# Shaping a minibinder against a DUF6922 protein

The target is a DUF6922 domain-containing protein from the Parcubacteria group.

Target sequence: MATVPSAVRASLWSYDIASLDLARDKNRIIFNVLNYGADEAVRWLFKTYSRTDIANVIRRTPRSEWSKKSLNFWSLVLKAKPERESRLSAPA

Starting binder: MSDKTKKELKEIAKQALEKMAEWEKDDADSEEREEEEEKELNILLEMMRVYPDEFEEILEEIEEEQ

Modelled complex:
């Protein structure tokens, strides 16, 4: 069942939860949970999506969109780094 | 915080990070792995919550050593 836990909904507070789709909105959900989510949301994330999917969000989301602490942590956990500084820059 | 305490936290963090990296192996589909992954992830999350500034320094040191 794709019911979104309340902790995950808290990190998505600006989104229409009723229309959220776990497959369609995968990358958006992953980013917001990694960057803003509490521990419970993070645990749900790793049970819901593959490591590859999660690491790809790190690579494809520009560095400028991340909080520094979240990015430092998750880049070490997943061994991945953003490919670009901002949406307008070329991949490093 | 004392240097001894930071050193102990750093070693705990290094071990948890190494164990989480091992779980990216090709044969990755078991509830047993999910339980062990959650244990190590919780260790790291607790350190970030309880020692946010120290943990940031620890992660930077680990990255430099890697």
């Amino acid at each position: 069942m794709a019911t979104v836990p309340s902790a995950v909904r808290a990190s998505l507070w600006s989104y229409d939860i009723a229309s959220l789709d776990l497959a369609r909105d995968k990358n958006r959900i992953i980013f917001n949970v990694l960057n803003y989510g509490a521990d419970e949301a993070v645990r749900w994330l790793f049970k819901t999506y593959s490591r590859t999917d999660i690491a790809n969000v790190i690579r494809r989301t520009p560095r400028s969109e991340w909080s520094k602490k979240s990015l430092n942590f998750w880049s070490l956990v997943l061994k991945a780094k953003p490919e670009r500084e901002s949406r307008l820059s070329a991949p490093a | 915080m004392s240097d001894k305490t930071k050193k102990e936290l750093k070693e705990i963090a290094k071990q948890a990070l190494e164990k989480m990296a091992e779980w990216e192996k090709d044969d990755a589909d078991s509830e047993e792995r999910e339980e062990e992954e959650e244990k190590e992830l919780n260790i790291l999350l607790e350190m970030m919550r309880v020692y946010p500034d120290e943990f940031e320094e620890i992660l930077e040191e680990i990255e430099e050593e890697q």

All structures and binding outcomes here are computed predictions, with no measurements behind them.

## The surface from target V42 to R51

The starting binder is our first reference, the best design so far. The first design changes L to W at position 17, E to Y at 24, D to Y at 53 and L to M at 59. The original leucines cover target F73, L76 and V77, while binder E24 and D53 form salt bridges with target R51 and K69. The design ranks lower. It has no reliable modelled placement, so the cause stays open.

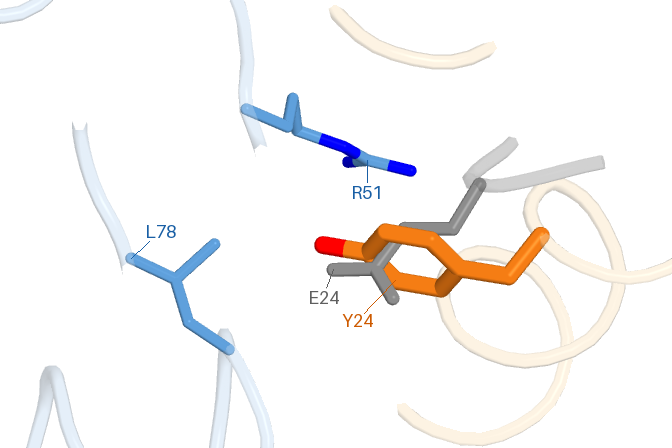
E to Y at position 24, with the old side chain gray, the new one orange, and target R51 and L78 blue. Throughout, dashed lines are the polar contacts of just the one model drawn; only those that persist from model to model count as bonds in the text.

Next come L to K at position 41 and D to E at 53. Binder L41 rests against target V42, F46 and W74, and D53 pairs with target K69. The mutations are predicted to impair binding severely. No convincing complex emerges, but burying a charge among hydrophobic residues is a likely cost.

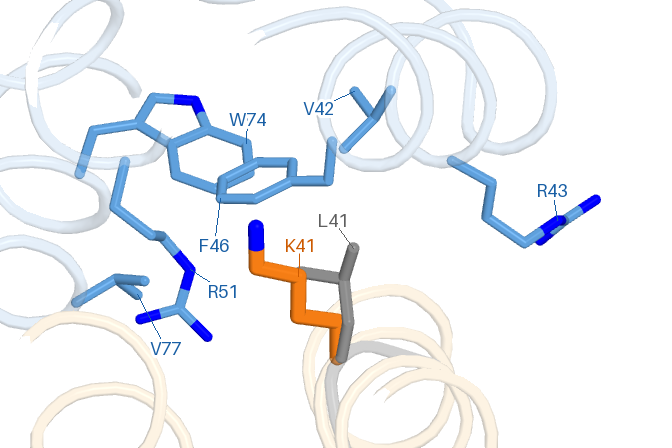
L to K at position 41, overlaid on the reference pose near target V42, F46 and W74.

Another design puts L to F at position 41, in that same patch, with P to K at 52 and E to L at 60. Binder P52 grazes target K69, and E60 has no lasting partner. This ranks far lower, with an uncertain pose. Phenylalanine is hydrophobic too, so shape may matter here.

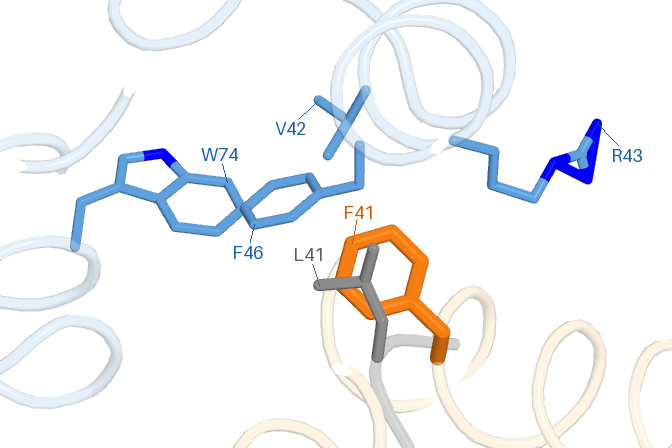
L to F at position 41, beside target V42, F46 and W74.

Now take E to L at position 24, L to T at 45, M to I at 48 and L to I at 59. Binder E24 pairs with target R51; the others meet target F73, with L45 also reaching target D39, V42 and W74. The set is expected to hurt greatly. Its contacts cannot be trusted, though adding several beta-branched residues could strain the helices.

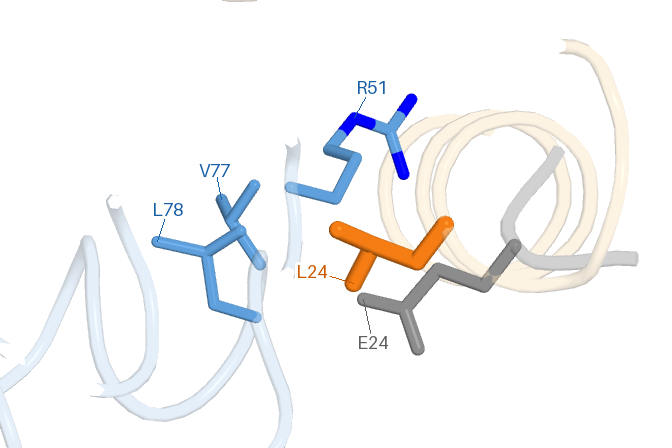
E to L at position 24, overlaid on the reference pose near target R51, V77 and L78.

The next design combines A to V at position 21, W to R at 23, L to V at 41 and L to A at 59. Binder A21 touches target K79, W23 brushes target R51, and the leucines lie against the patches around target F46 and F73. It ranks far lower and finds no dependable pose. Shortening both leucines may leave gaps.

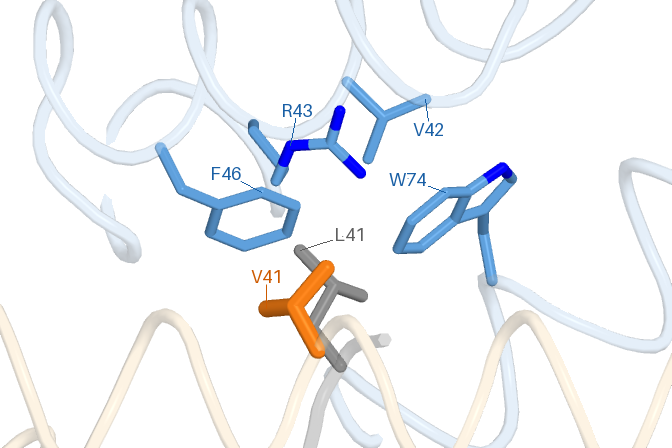
L to V at position 41, facing target V42, F46 and W74.

## Around target F73 and D39

Consider A to Q at position 21 with L to V at 59. The alanine contacts target K79, and the leucine target F73 and L76. This pair is predicted to improve binding and becomes the reference. Binder Q21 hydrogen-bonds to the backbone of target L76, V59 meets target N72 and F73, and binder I62 settles against target L76. These gains apparently outweigh lost contacts with target R51.

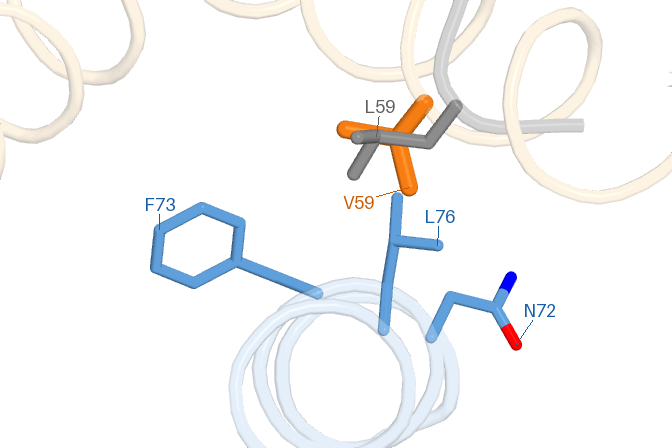
L to V at position 59, near target N72, F73 and L76.

Onto this go E to Q at position 24, D to M at 26, K to R at 39 and M to R at 48. Binder E24 now only skims target L78 and K79, M48 leans on target F73, and the other two lack stable contacts. The design ranks higher, and all four mutations carry forward. Binder Q24 hydrogen-bonds to the backbone of target L78, while R48 replaces binder R49 as the partner of target D39. Arginine may suit this spot because its long chain can still lie against target F73.

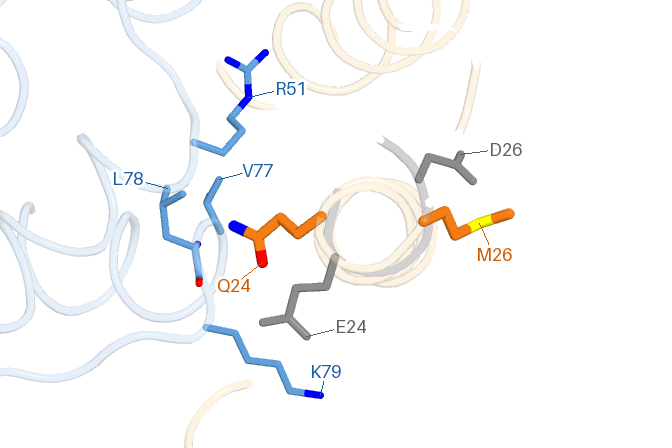
E to Q at position 24 and D to M at 26, with target R51, L78 and K79.

Next are Q to I at position 21, E to S at 38, R to F at 48 and E to Y at 63. Binder Q21 and E63 contact target L76, while E38 and R48 pair with target K47 and D39. The combination is expected to hurt badly. No clear pose results, but the replacements cannot supply those salt bridges or the glutamine's hydrogen bond, which may be why.

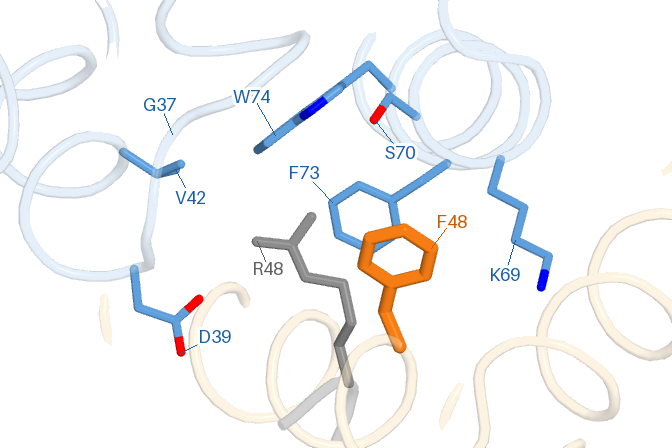
R to F at position 48, near target D39, F73 and W74.

A smaller set changes R to T at position 48, which touches target D39 and F73, and E to D at 63, beside target L76. It ranks lower. Binder D63 keeps its contact, but T48 loses touch with the target. Binder R49 resumes pairing with target D39, apparently an incomplete substitute.

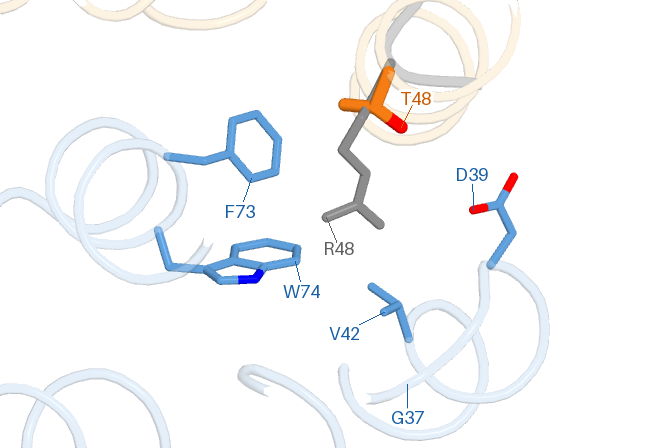
R to T at position 48, with target D39 and F73.

What about E to I at position 38 and F to M at 55? The glutamate pairs with target K47, and the phenylalanine sits against target F73. Predicted binding is essentially unchanged, and the reference stays. Binder I38 finds target F46 and M55 retains target F73, so new packing may offset lost polar contacts.

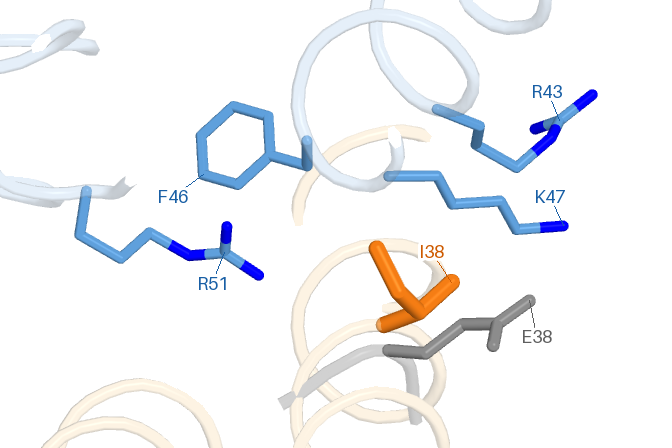
E to I at position 38, beside target F46 and K47.

Another design changes M to W at position 20, F to V at 55 and E to R at 60. The old residues touch target V77, F73 and, faintly, N72, respectively. It is predicted to impair binding. Yet binder W20 adds contacts with target F46 and R51, and V55 still reaches target F73. Packing lost elsewhere, on target L76 and L78, may contribute, but the contacts give no clear explanation.

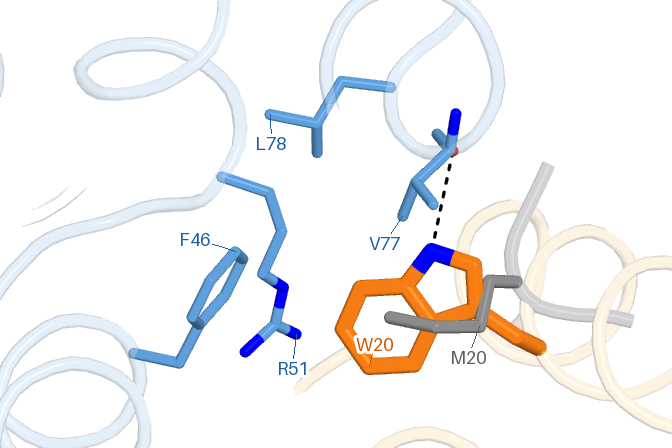
M to W at position 20, among target F46, R51 and V77.

Now combine E to S at position 38, L to A at 45 and E to Q at 63. Binder E38 pairs with target K47, L45 covers target D39 and V42, and E63 meets target L76. The design ranks far lower. Although binder Q63 gains hydrogen bonds, S38 loses its partner, A45 falls short of target V42, and R48 leaves target D39 and F73. The leucine may both fill space and support the nearby arginine.

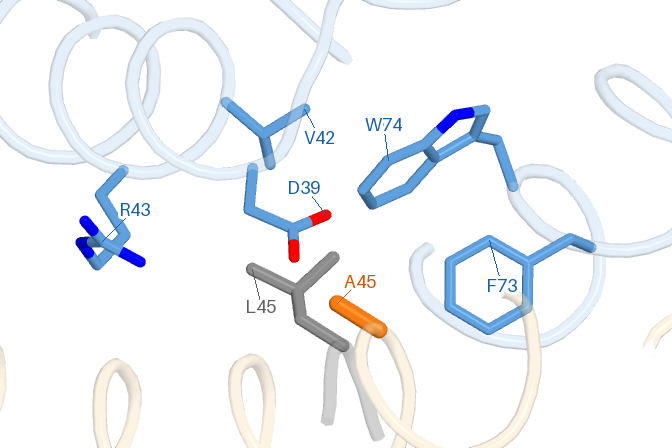
L to A at position 45, facing target D39, V42 and W74.

Then come R to E at position 48 and R to K at 49. The first arginine engages target D39 and F73; the second only grazes that aspartate. The pair is expected to hurt. Binder K49 stays marginal and E48 holds no contact, plausibly because target D39 repels it.

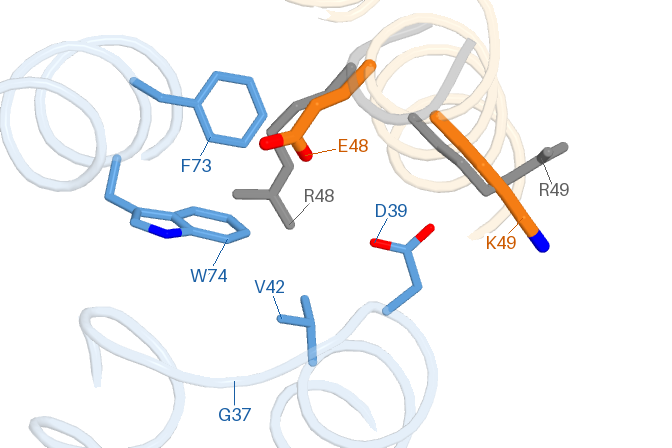
R to E at position 48 and R to K at 49, near target D39 and F73.

The next mutations are R to K at position 33, I to A at 62 and Q to M at 66. Binder R33 lies near the similarly charged target R51, while I62 rests on target L76 and Q66 brushes it. The design ranks lower. Binder K33 clears target R51 and M66 reaches target L76, but these changes may not repay the packing that A62 gives up.

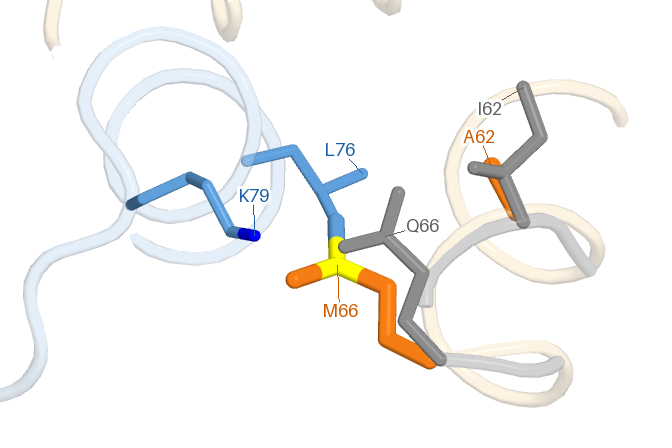
Q to M at position 66 and I to A at 62, with target L76 and K79.

Consider L to K at position 45, over target D39 and V42, with F to V at 55, against target F73. This is predicted to impair binding sharply. Binder K45 keeps those neighbours but approaches the positive target R43, V55 loses contact, and binder R48 loses its salt bridge. Repulsion and poorer packing could both contribute.

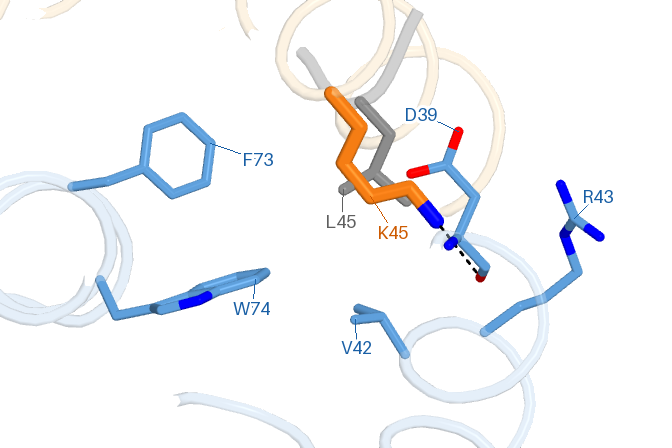
L to K at position 45, near target D39, V42 and R43.

## Target F46, R51 and their surroundings

The next design changes K to R at position 14, E to R at 37 and E to T at 63. Binder K14 has no regular partner, E37 forms a salt bridge with target R51, and E63 touches target L76. It ranks higher and becomes the reference. Binder R37 lies against target F46, R14 remains free, and T63 hardly reaches target L76. The new packing may help, as may binder K25 no longer crowding the positive target K79, but no mutation is isolated.

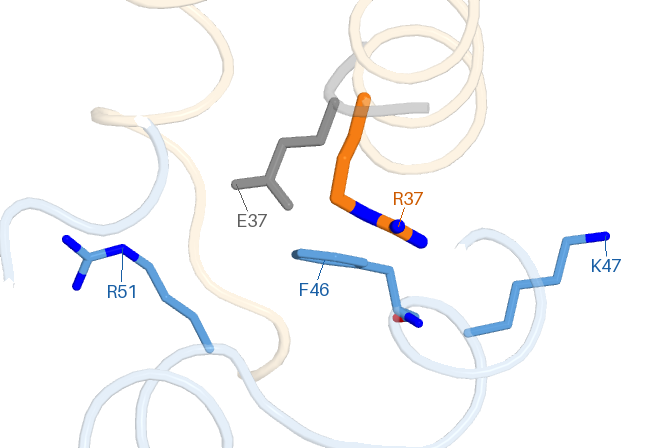
E to R at position 37, beside target F46, K47 and R51.

Then come W to F at position 23, K to E at 25 and D to L at 29. Only the tryptophan has a partner, lightly touching target R51. The set is expected to help and joins the reference. Binder E25 forms a salt bridge with target K79, while binder L29, Q24 and the backbone of F23 engage target R51. Complementary charge and added contact probably work together.

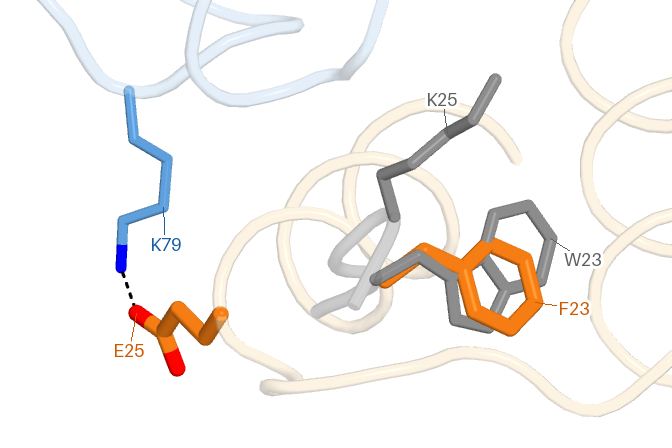
K to E at position 25 and W to F at 23, with target K79 and the old binder overlaid on the new pose.

Now take L to R at position 45 and V to M at 59. The leucine covers target D39, V42 and W74, and the valine target N72 and F73. The design ranks far lower. Binder M59 meets target F73 and L76, while R45 pairs with target D39 but leaves target W74. Binder N42, R48 and E56 lose polar links to the target, suggesting that the new salt bridge displaces a better arrangement.

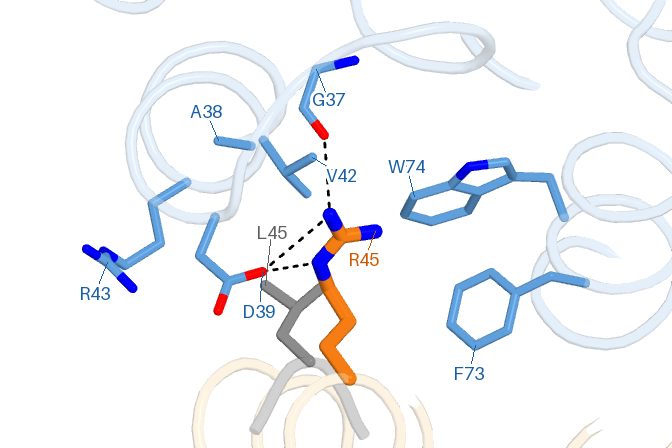
L to R at position 45, among target D39, V42, F73 and W74.

Another design combines Q to L at position 24, N to I at 42, R to E at 48 and F to R at 55. Binder Q24 and N42 hydrogen-bond to target R51 and R43, R48 pairs with target D39, and both R48 and F55 touch target F73. It is expected to hurt greatly. Binder L24 packs more widely, I42 and R55 keep their neighbours, and E48 disengages. Extra packing seemingly cannot replace the lost polar interactions.

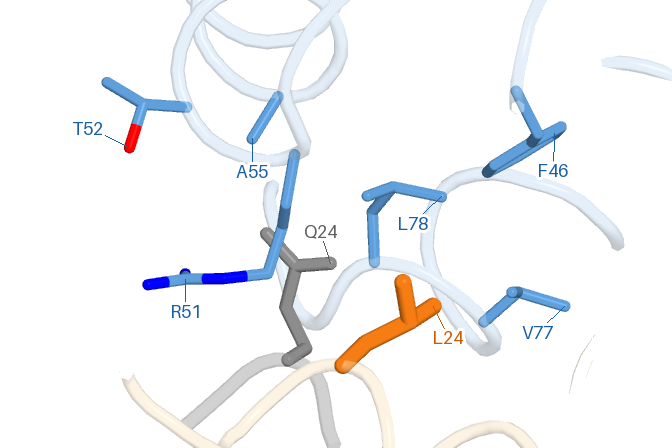
Q to L at position 24, near target F46, R51, V77 and L78.

## The whole interface

The best design is the reference formed by adding F23, E25 and L29 to the binder. It also carries the earlier mutations to R14, Q21, Q24, M26, R37, R39, R48, V59 and T63. It ranks far higher than the start, and its interface is modelled with confidence.

Final binder: MSDKTKKELKEIARQALEKMQEFQEMDALSEEREEERERELNILLEMRRVYPDEFEEIVEEITEEQ

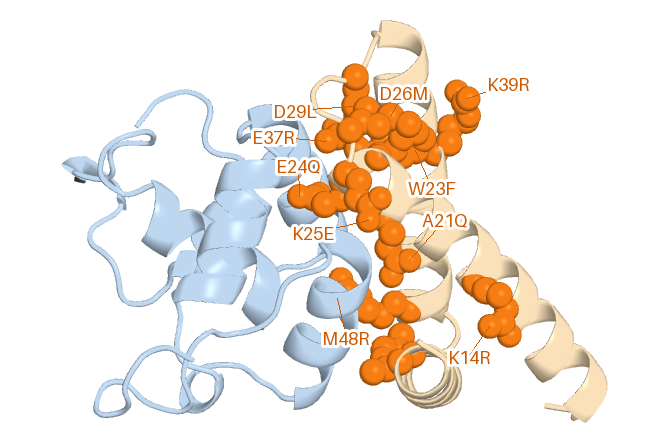
The final complex, with the target pale blue, the binder pale orange and side chains that differ from the start as orange spheres.

The predictions favor a hydrophobic centre: binder L41 and L45 against target V42, F46 and W74, and binder L17, M20, L44, F55, V59 and I62 over target F73, L76 and V77. Every design replacing either central leucine ranks far lower, although other mutations always come along.

Around that centre, they favor well-matched polar groups. Binder R48 spans target D39 and F73, glutamines at 21 and 24 reach the target backbone, and binder N42 hydrogen-bonds to target R43. Glutamates at 25 and 56 face target K79 and K69, while binder L29 and R37 extend the packing to target R51 and F46.

The predictions argue against shrinking, enlarging or charging binder positions 41 and 45, putting a short or acidic residue at 48, or trimming 55 and 62. New contacts are expected to help most when the central leucines and the salt bridge from binder R48 stay in place.